# Exploring a minibinder's interface with a LysR-type domain

The surface this binder covers is mostly helical, with leucine, isoleucine, methionine and alanine side chains lying among charged and polar ones. It belongs to a LysR-type helix-turn-helix domain-containing protein from Verrucomicrobiota. The binder, 66 residues long, lays two helices against it.

Target sequence: MRPHRRDVLMKPILDSHKLLAFVTLARCGSFTQTANELFLTQSAVSHAIKSLEMELECRLFDRLGRKVCLTPAGKRLLDHARRILDEMQHARASVKTLFIDKSSGPSDQEHPWPKVAVE

Starting binder: SSSEEKIREIADRLDDKLDDFEDNTEDIERNRNAPEAKKKALVKELAETLSEIFEILVELIKEMAQ

Structure prediction before any mutation:
């Protein structure tokens, strides 16, 4: 399936939301805090982690009472996930500059954009 | 140890592909004013490189987890 250019940006970012949830959970140690930080429900964070673990066919976290701790596989994933997410953010910024203001280009359109009225 | 060598080999491939991704990003920056067709091709290439990164990452983690 060849993604549309906007889908490619949003879909890799959306596919990378599993990695973002993973990295954030590893830092926070709490599903609730992770959900709050990412503006997601706790169930969405849990689903992202489970989906990632199913795809990788291994556990990334162990439960240790109130703490969520990384397995050895989780530690290795964390090392790479940070670089991947950083590179993706740089790429997103670059691609954004290609298409900035394209959605507001048809100003003769039906868009109820108040930005013109603000001035 | 043999597993450790394989893991290092996969990690090296991952690092190389991440370098490719960085190059793709730089190509996009250099082509901000390019025709739409070229912009689309660069975004497509970026997406393909990212897909390869994820595949290699999965391979790496599965190798470690066995």
């Amino acid at each position: 399936m060849r993604p549309h250019r906007r889908d490619v940006l949003m879909k890799p970012i959306l596919d990378s939301h599993k990695l973002l949830a993973f990295v954030t959970l590893a830092r926070c140690g709490s599903f609730t805090q992770t959900a709050n930080e990412l503006f997601l429900t706790q169930s969405a964070v849990s689903h992202a982690i489970k989906s990632l673990e199913m795809e990788l066919e291994c556990r990334l976290f162990d439960r240790l009472g109130r703490k969520v701790c990384l397995t050895p596989a989780g530690k290795r994933l964390l090392d790479h996930a940070r670089r991947i997410l950083d590179e993706m953010q740089h790429a997103r910024a670059s691609v954004k500059t290609l298409f900035i203001d394209k959605s507001s280009g048809p100003s003769d359109q039906e868009h109820p954009w108040p930005k013109v009225a603000v001035e | 140890s043999s597993s450790e060598e394989k893991i290092r080999e996969i990690a090296d491939r991952l690092d190389d592909k991440l370098d490719d991704f960085e190059d793709n990003t730089e190509d996009i920056e250099r082509n901000r004013n390019a025709p739409e067709a070229k912009k689309k091709a660069l975004v497509k290439e970026l997406a393909e490189t990212l897909s390869e990164i994820f595949e290699i990452l999965v391979e790496l983690i599965k190798e470690m987890a066995q």

All structures and outcomes here are predictions from a model, with no experiment behind them. Each mutant is built from the parent sequence, meaning the best design so far, and is compared with it. Substitutions are always in the binder, and the contact partners named are always in the target.

## The faces of the two helices

The first mutant changes leucine 18 to tyrosine, glutamate 36 to tryptophan and leucine 57 to methionine. In the parent, Leu18 rests on Arg83 and Ile84, Glu36 forms a salt bridge with Lys102, and Leu57 lies against Leu77 and His80.

The mutant scores below the parent. Tyr18 adds hydrogen bonding to His80, Trp36 meets Phe99, and Met57 trades Leu77 for the target's Leu14 and Ile84. However, the Lys102 salt bridge disappears, as does the one from binder Asp19 to Arg83, and these losses may outweigh the gains.

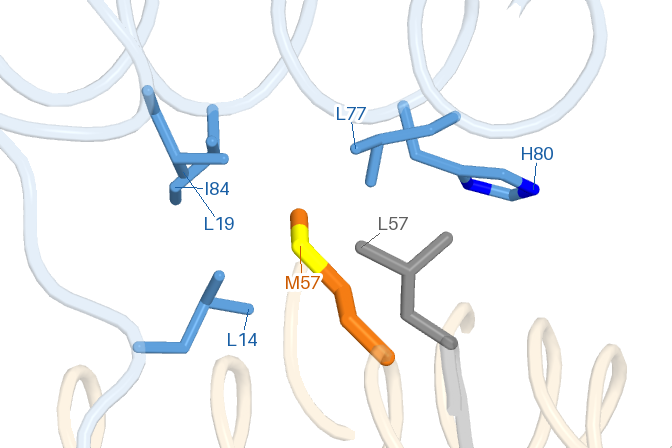
Leucine 57 to methionine near target Leu14, Leu77, His80 and Ile84, with the old side chain gray, the new one orange and target residues blue. In every panel, a dashed line is a polar contact in that particular model; only those that persist from model to model count as bonds in the text.

Next come leucine 46 to alanine and phenylalanine 54 to tyrosine. Leu46 touches Ala91, while Phe54 has no consistent partner.

The modelled interface deteriorates sharply, and the binder can no longer be placed reliably. Alanine may leave a cavity, or the tyrosine hydroxyl may be awkward to bury, but there are no contacts to settle the matter.

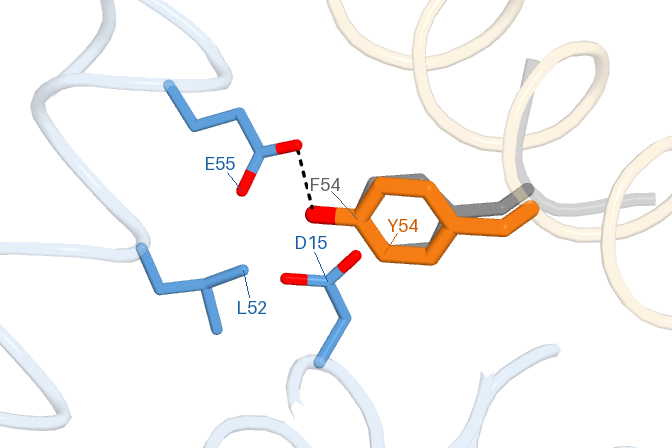
Phenylalanine 54 to tyrosine, with target Asp15, Leu52 and Glu55.

Another mutant pairs threonine 25 to leucine with asparagine 31 to valine. Thr25 sits against Ala91, and Asn31 only grazes Leu98.

This pair is predicted to impair binding severely, again leaving the binder's position uncertain. One possibility is that leucine is too bulky for the spot opposite Ala91.

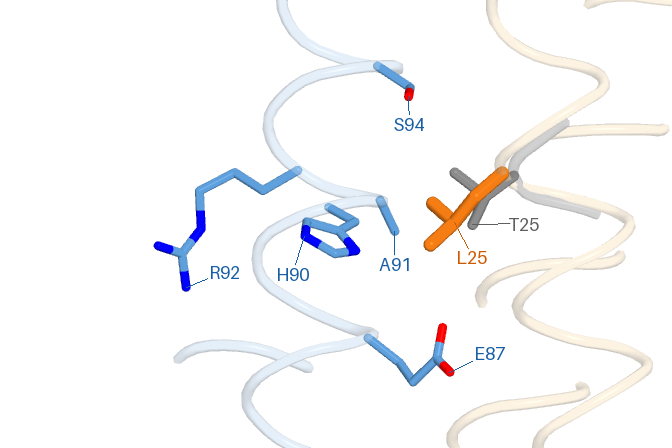
Threonine 25 to leucine, laid onto the parent's pose, with target Glu87, His90, Ala91 and Ser94.

## The first helix beside target Arg83 and Glu87

Now alanine 11 goes to histidine, leucine 18 to glutamine and arginine 32 to tryptophan. Ala11 makes no lasting contact, Leu18 covers Arg83 and Ile84, and Arg32 brushes Thr97 and Leu98 from the binder's loop.

The result scores far below the parent. His11 reaches His80, and Trp32 only skims Leu98. Gln18 keeps Arg83 and hydrogen-bonds to Glu87 but lets go of Ile84, so a polar contact may be poor payment for a hydrophobic one.

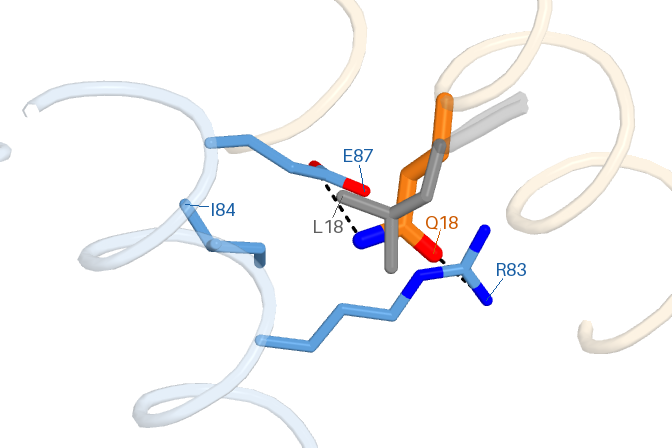
Leucine 18 to glutamine, with target Arg83, Ile84 and Glu87.

Consider phenylalanine 21 to threonine, glutamate 22 to arginine and lysine 44 to glutamine. Phe21 spans Glu87, Met88 and Ala91, Glu22 sits near the like charge of Glu87, and Lys44 has no regular partner.

Together they are predicted to destabilize the complex greatly. Arg22 replaces the repulsion with salt bridges to Asp86 and Glu87 and a hydrogen bond to His90, and Gln44 stays free. Thr21, though, hardly reaches Glu87 and loses Met88 and Ala91. Better charge pairing apparently cannot make up for the missing nonpolar packing.

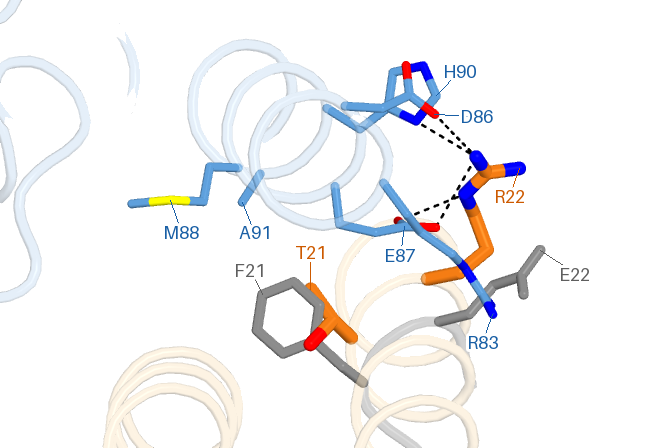
Glutamate 22 to arginine and phenylalanine 21 to threonine, with target Asp86, Glu87, Met88, His90 and Ala91.

## Around target Leu56 and Met88

The next mutant carries glutamate 29 to lysine, leucine 50 to glutamate and isoleucine 61 to phenylalanine. Glu29 hydrogen-bonds to Ser94, Leu50 touches Pro12 and Met88, and Ile61 nestles against Leu56, Arg76 and Leu77.

The modelled interface improves, and this mutant becomes the parent sequence. Phe61 keeps the isoleucine's partners and extends to Ala73. Lys29 all but leaves Ser94, Glu50 retains Met88, and binder Glu22 gains a salt bridge to Arg83. The aromatic ring plausibly fills its largely nonpolar site better, although its share of the gain is not isolated.

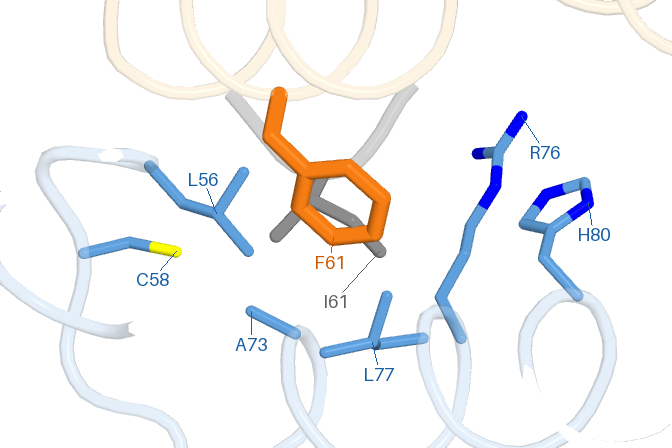
Isoleucine 61 to phenylalanine, with target Leu56, Ala73, Arg76, Leu77 and His80.

On this parent, phenylalanine 21 changes to leucine and lysine 62 to arginine. Phe21 lies over Glu87, Met88 and Ala91, and Lys62 forms a salt bridge with Glu57.

These substitutions are predicted to stabilize the complex, and both are carried into the new parent sequence. Unlike threonine, Leu21 preserves the phenylalanine's contacts. Arg62 keeps the salt bridge, leans on Leu56 and hydrogen-bonds to the backbone of Glu55, probably helped by its broad guanidinium group. Nearby, binder Leu57 picks up Leu19 and binder Phe61 picks up His80. Either substitution could account for the gain.

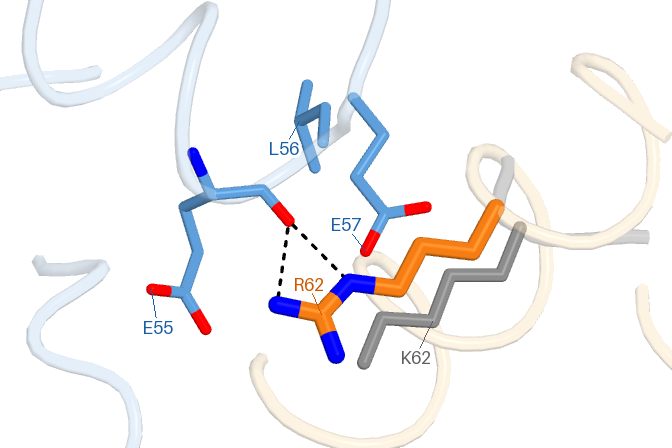
Lysine 62 to arginine, with target Glu55, Leu56 and Glu57.

Then leucine 21 goes to glutamate and glutamate 22 to leucine. Leu21 contacts Glu87, Met88 and Ala91, while Glu22 lies against Glu87 despite their shared charge.

The swap scores well below the parent. Leu22 touches Glu87 without repulsion, but Glu21, which keeps the leucine's partners, now brings a negative charge close to it. Charge is probably costlier here, where Met88 and Ala91 would partly shield it from water.

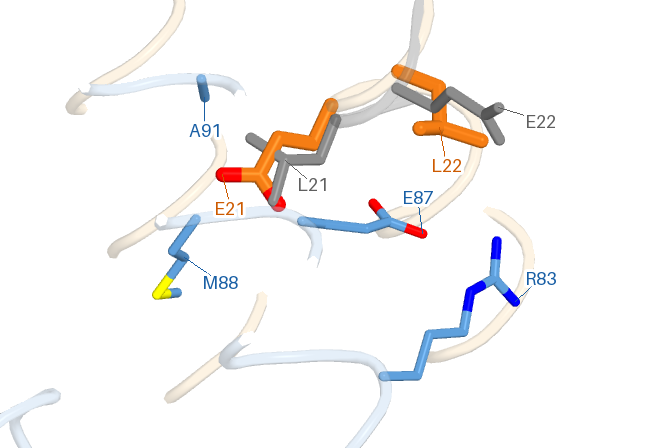
Leucine 21 to glutamate and glutamate 22 to leucine, with target Arg83, Glu87, Met88 and Ala91.

## Both ends of the interface

A further mutant combines aspartate 15 to proline, arginine 32 to isoleucine and glutamate 36 to methionine. Asp15 forms a salt bridge with Arg83. Arg32 lightly touches Thr97 and Leu98, and Glu36 now just grazes Phe99.

Predicted binding is heavily impaired. Ile32 settles onto Thr97 and Leu98, Met36 remains marginal, and Pro15 loses hold of the target. Proline removes the salt bridge and cannot donate the backbone hydrogen bond a helix needs, making it the likeliest cause.

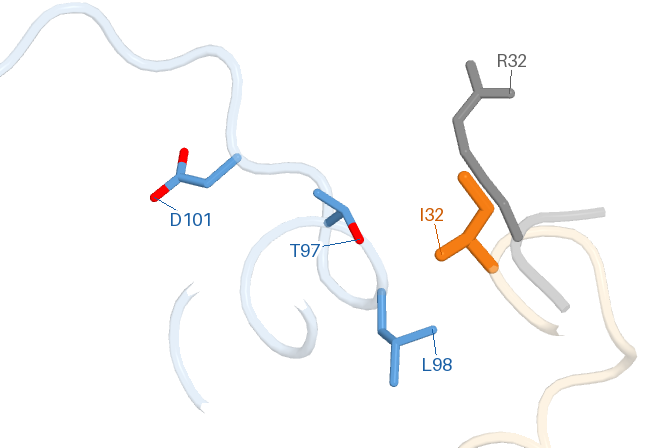
Arginine 32 to isoleucine, with target Thr97, Leu98 and Asp101.

Next are threonine 25 to isoleucine, phenylalanine 54 to aspartate and phenylalanine 61 to isoleucine. Thr25 touches Ala91. In this parent, Phe54 lies against the target's Leu14, Asp15, Ser16 and Met88, and Phe61 against Leu56, Arg76, Leu77 and His80.

The modelled interface deteriorates badly. Ile25 adds His90, and Asp54 hydrogen-bonds to the target backbone at Ile13 and Leu14 but abandons Met88. Ile61 loses His80, and binder residues 21 and 50 also slip off Met88. Removing the aromatic rings probably costs more packing than the hydrogen bonds repay.

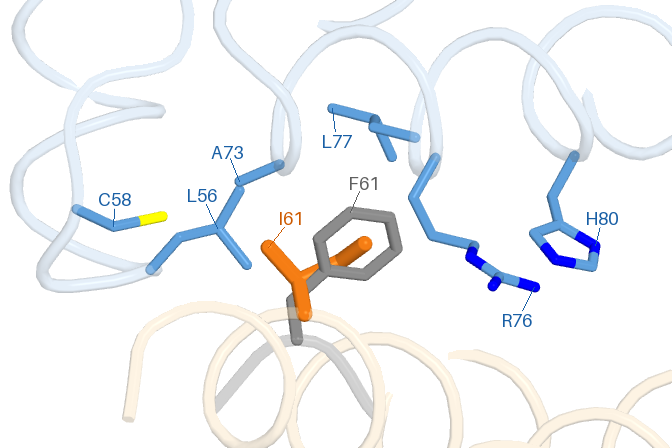
Phenylalanine 61 to isoleucine, with target Leu56, Arg76, Leu77 and His80.

Another combination is aspartate 27 to glutamate, glutamate 50 to leucine and phenylalanine 61 to valine. Asp27 has no persistent contact, Glu50 rests on Met88, and Phe61 occupies its site between Leu56 and His80.

It falls far below the parent. Glu27 remains unengaged, Leu50 meets Ile13 instead of Met88, and Val61 holds Leu56 and Leu77 but misses Arg76 and His80. Valine seems too short to fill the site.

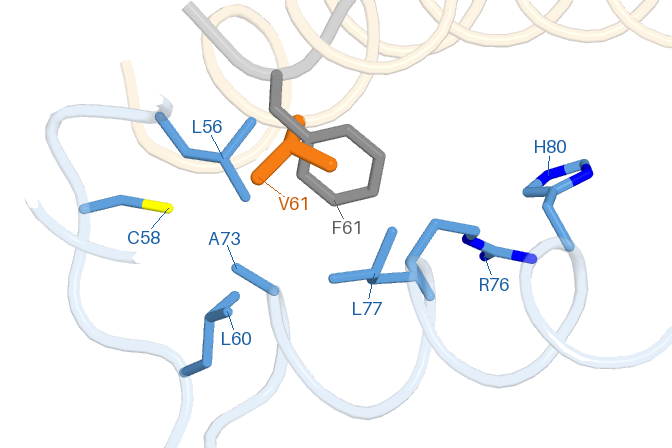
Phenylalanine 61 to valine, with target Leu56, Arg76, Leu77 and His80.

The following mutant has threonine 25 to aspartate and valine 43 to methionine. Thr25 faces Ala91, and Val43 fits against Val95 and Phe99.

A large destabilization of the complex is predicted. Both positions keep their partners, and Asp25 even hydrogen-bonds to Ser94, so the contacts do not explain it. Partly burying a charge, or confining a longer side chain, might be responsible.

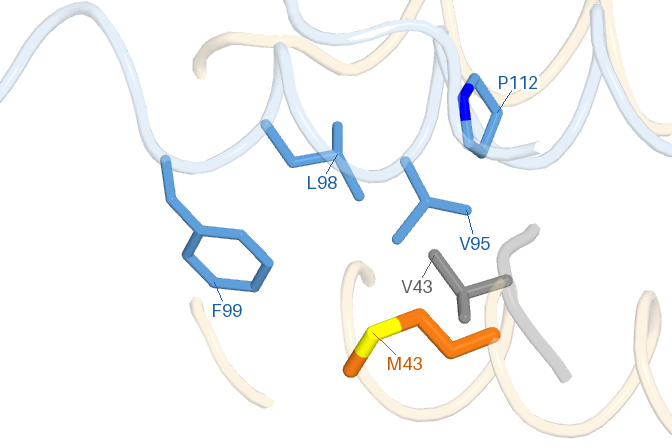
Valine 43 to methionine, with target Val95, Leu98 and Phe99.

Now take leucine 18 to aspartate, arginine 32 to valine and valine 43 to leucine. Leu18 covers Arg83 and Ile84, Arg32 skims Thr97 and Leu98, and Val43 meets Val95 and Phe99.

The mutant scores far lower, and no dependable binding arrangement emerges. Aspartate would put a charge beside the nonpolar Ile84, and leucine might crowd Val95, but neither explanation can be checked against contacts.

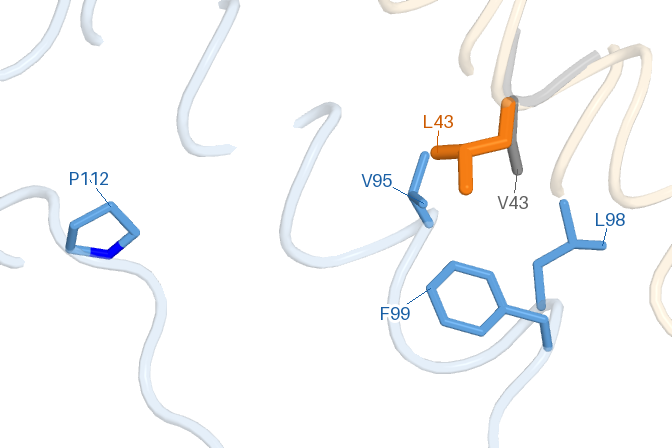
Valine 43 to leucine, with target Val95, Leu98 and Phe99.

## Along the second helix

Here glutamate 36 changes to isoleucine, lysine 40 to glutamate and glutamate 55 to alanine. Glu36 and Lys40 make only glancing contact with Phe99, and Glu55 has no stable partner.

Predicted binding is essentially unchanged, so the parent sequence stays. Ile36 lies against Phe99, while Glu40 and Ala55 make no sustained contact. These positions appear peripheral enough to tolerate quite different chemistry.

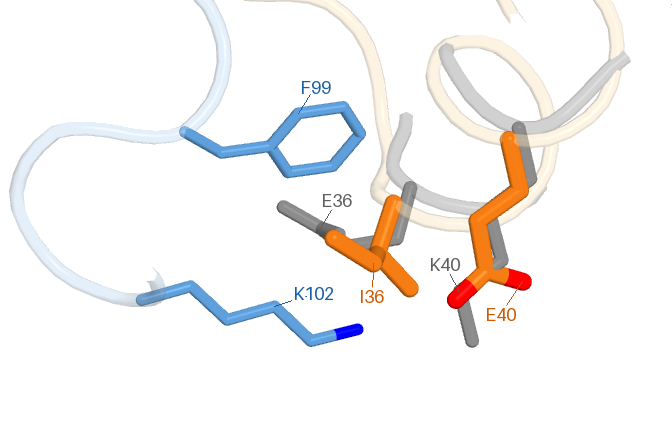
Glutamate 36 to isoleucine and lysine 40 to glutamate, with target Phe99 and Lys102.

Leucine 46 to tryptophan then comes with valine 58 to arginine. Leu46 touches Ala91, and Val58 rests on the target's Leu14 and Leu56.

The pair is predicted to destabilize the complex strongly. Trp46 moves to Arg92 and Val95, and Arg58 finds no lasting partner. Binder residues 43, 57 and 61 each lose some packing too, suggesting that the larger side chains unseat the helix.

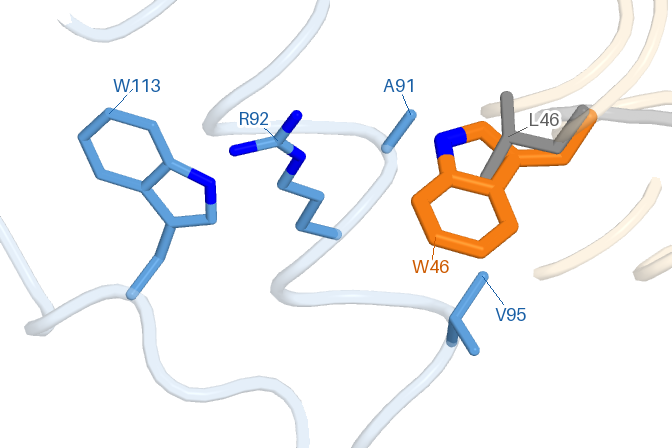
Leucine 46 to tryptophan, with target Ala91, Arg92, Val95 and Trp113.

Another mutant brings glutamate 55 to glutamine, leucine 57 to tryptophan and methionine 64 to aspartate. Glu55 is unengaged, Leu57 sits among the target's Leu14, Leu19, Leu77, His80 and Ile84, and Met64 lies along Arg76.

The modelled interface deteriorates greatly. Gln55 stays free, and Asp64 scarcely reaches Arg76 despite their opposite charges. Trp57 gains Ala81 but gives up the target's Leu14 and His80, while binder Phe54 loses much of its packing. The bulky indole may disturb an already close fit.

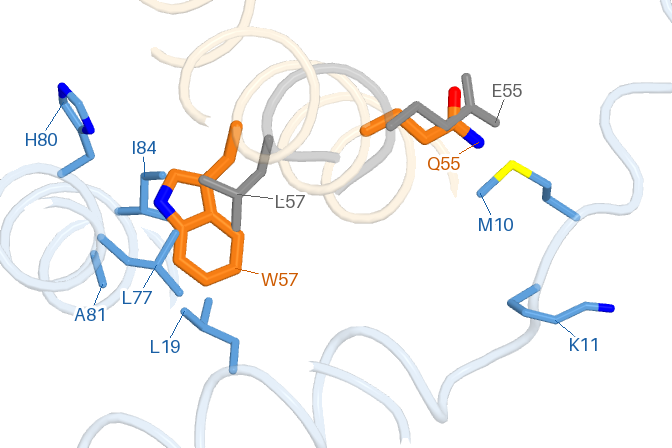
Leucine 57 to tryptophan and glutamate 55 to glutamine, with target Leu19, Leu77, His80, Ala81 and Ile84.

Next, glutamate 50 goes to aspartate and phenylalanine 61 to isoleucine. Glu50 contacts Met88, and Phe61 contacts Leu56, Arg76, Leu77 and His80.

This mutant scores much below the parent. Asp50 keeps Met88 and adds a salt bridge to Arg92, while Ile61 again misses His80. The shared pattern among mutants that shrink position 61 suggests the ring matters, though it is never changed alone.

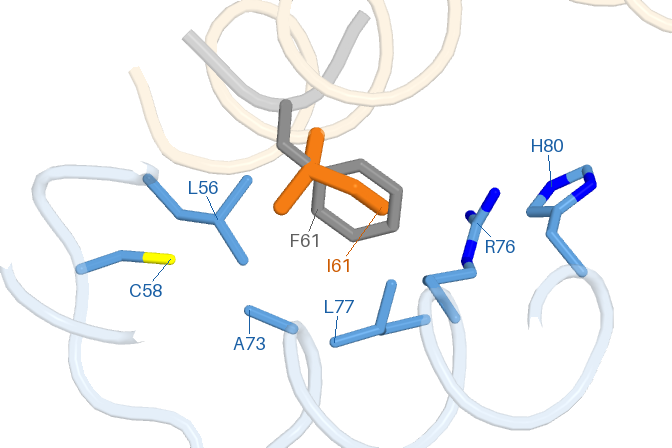
Phenylalanine 61 to isoleucine, with target Leu56, Cys58, Arg76, Leu77 and His80.

Lysine 29 to leucine is paired with valine 58 to glutamine. Lys29 hardly touches Ser94, and Val58 lies against the target's Leu14 and Leu56.

These are predicted to impair binding markedly. Leu29 rests on Ser94, and Gln58 hydrogen-bonds to the backbone of Glu55 but leaves both leucines. Binder Phe54 and Leu57 also shed contacts. As with arginine, a long polar side chain seems ill suited to this nonpolar spot.

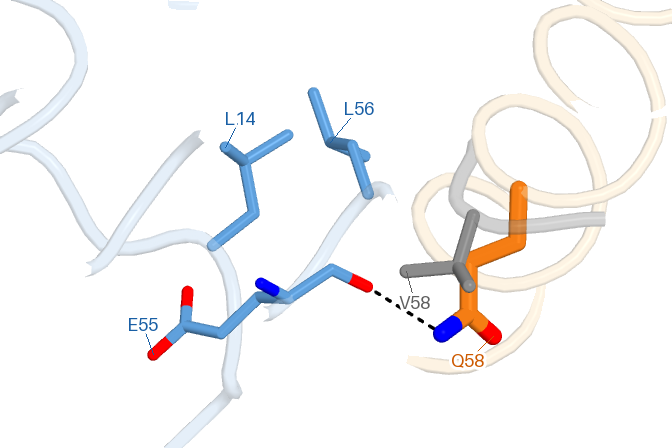
Valine 58 to glutamine, with target Leu14, Glu55 and Leu56.

## The interface as a whole

The best design carries glutamate 29 to lysine, leucine 50 to glutamate, isoleucine 61 to phenylalanine, phenylalanine 21 to leucine and lysine 62 to arginine. It scores far above the starting binder, and its interface is predicted with confidence.

Final sequence: SSSEEKIREIADRLDDKLDDLEDNTEDIKRNRNAPEAKKKALVKELAETESEIFEILVELFREMAQ

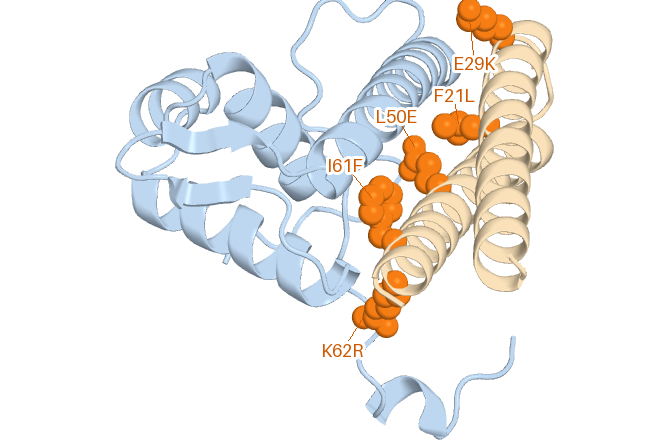
The final complex, with the target pale blue, the binder pale orange and side chains that differ from the start as orange spheres.

Because substitutions come in groups, preferences at single positions are inferences. The predictions favor a closely fitted nonpolar face. On the binder's second helix, that means aromatic rings at 54 and 61, leucine at 57 and compact valine at 58, covering the target's Leu14, Leu19, Leu56, Leu77 and His80. Binder Leu18 and Leu21 cover target Ile84 and Met88, while binder Thr25, Val43 and Leu46 suit the stretch from target Ala91 to Phe99 with side chains of modest size.

Around that face, the predictions favor complementary charges: binder Asp15 and Asp19 opposite target Arg83, and binder Arg62 opposite target Glu57. Binder positions 36, 40 and 55 look more permissive. They disfavor proline within the first helix, polar or charged replacements at 18, 21, 54 and 58, tryptophan at 46 or 57, and a smaller side chain at 61. Against this target, a new hydrogen bond or salt bridge is not predicted to repay lost hydrophobic packing.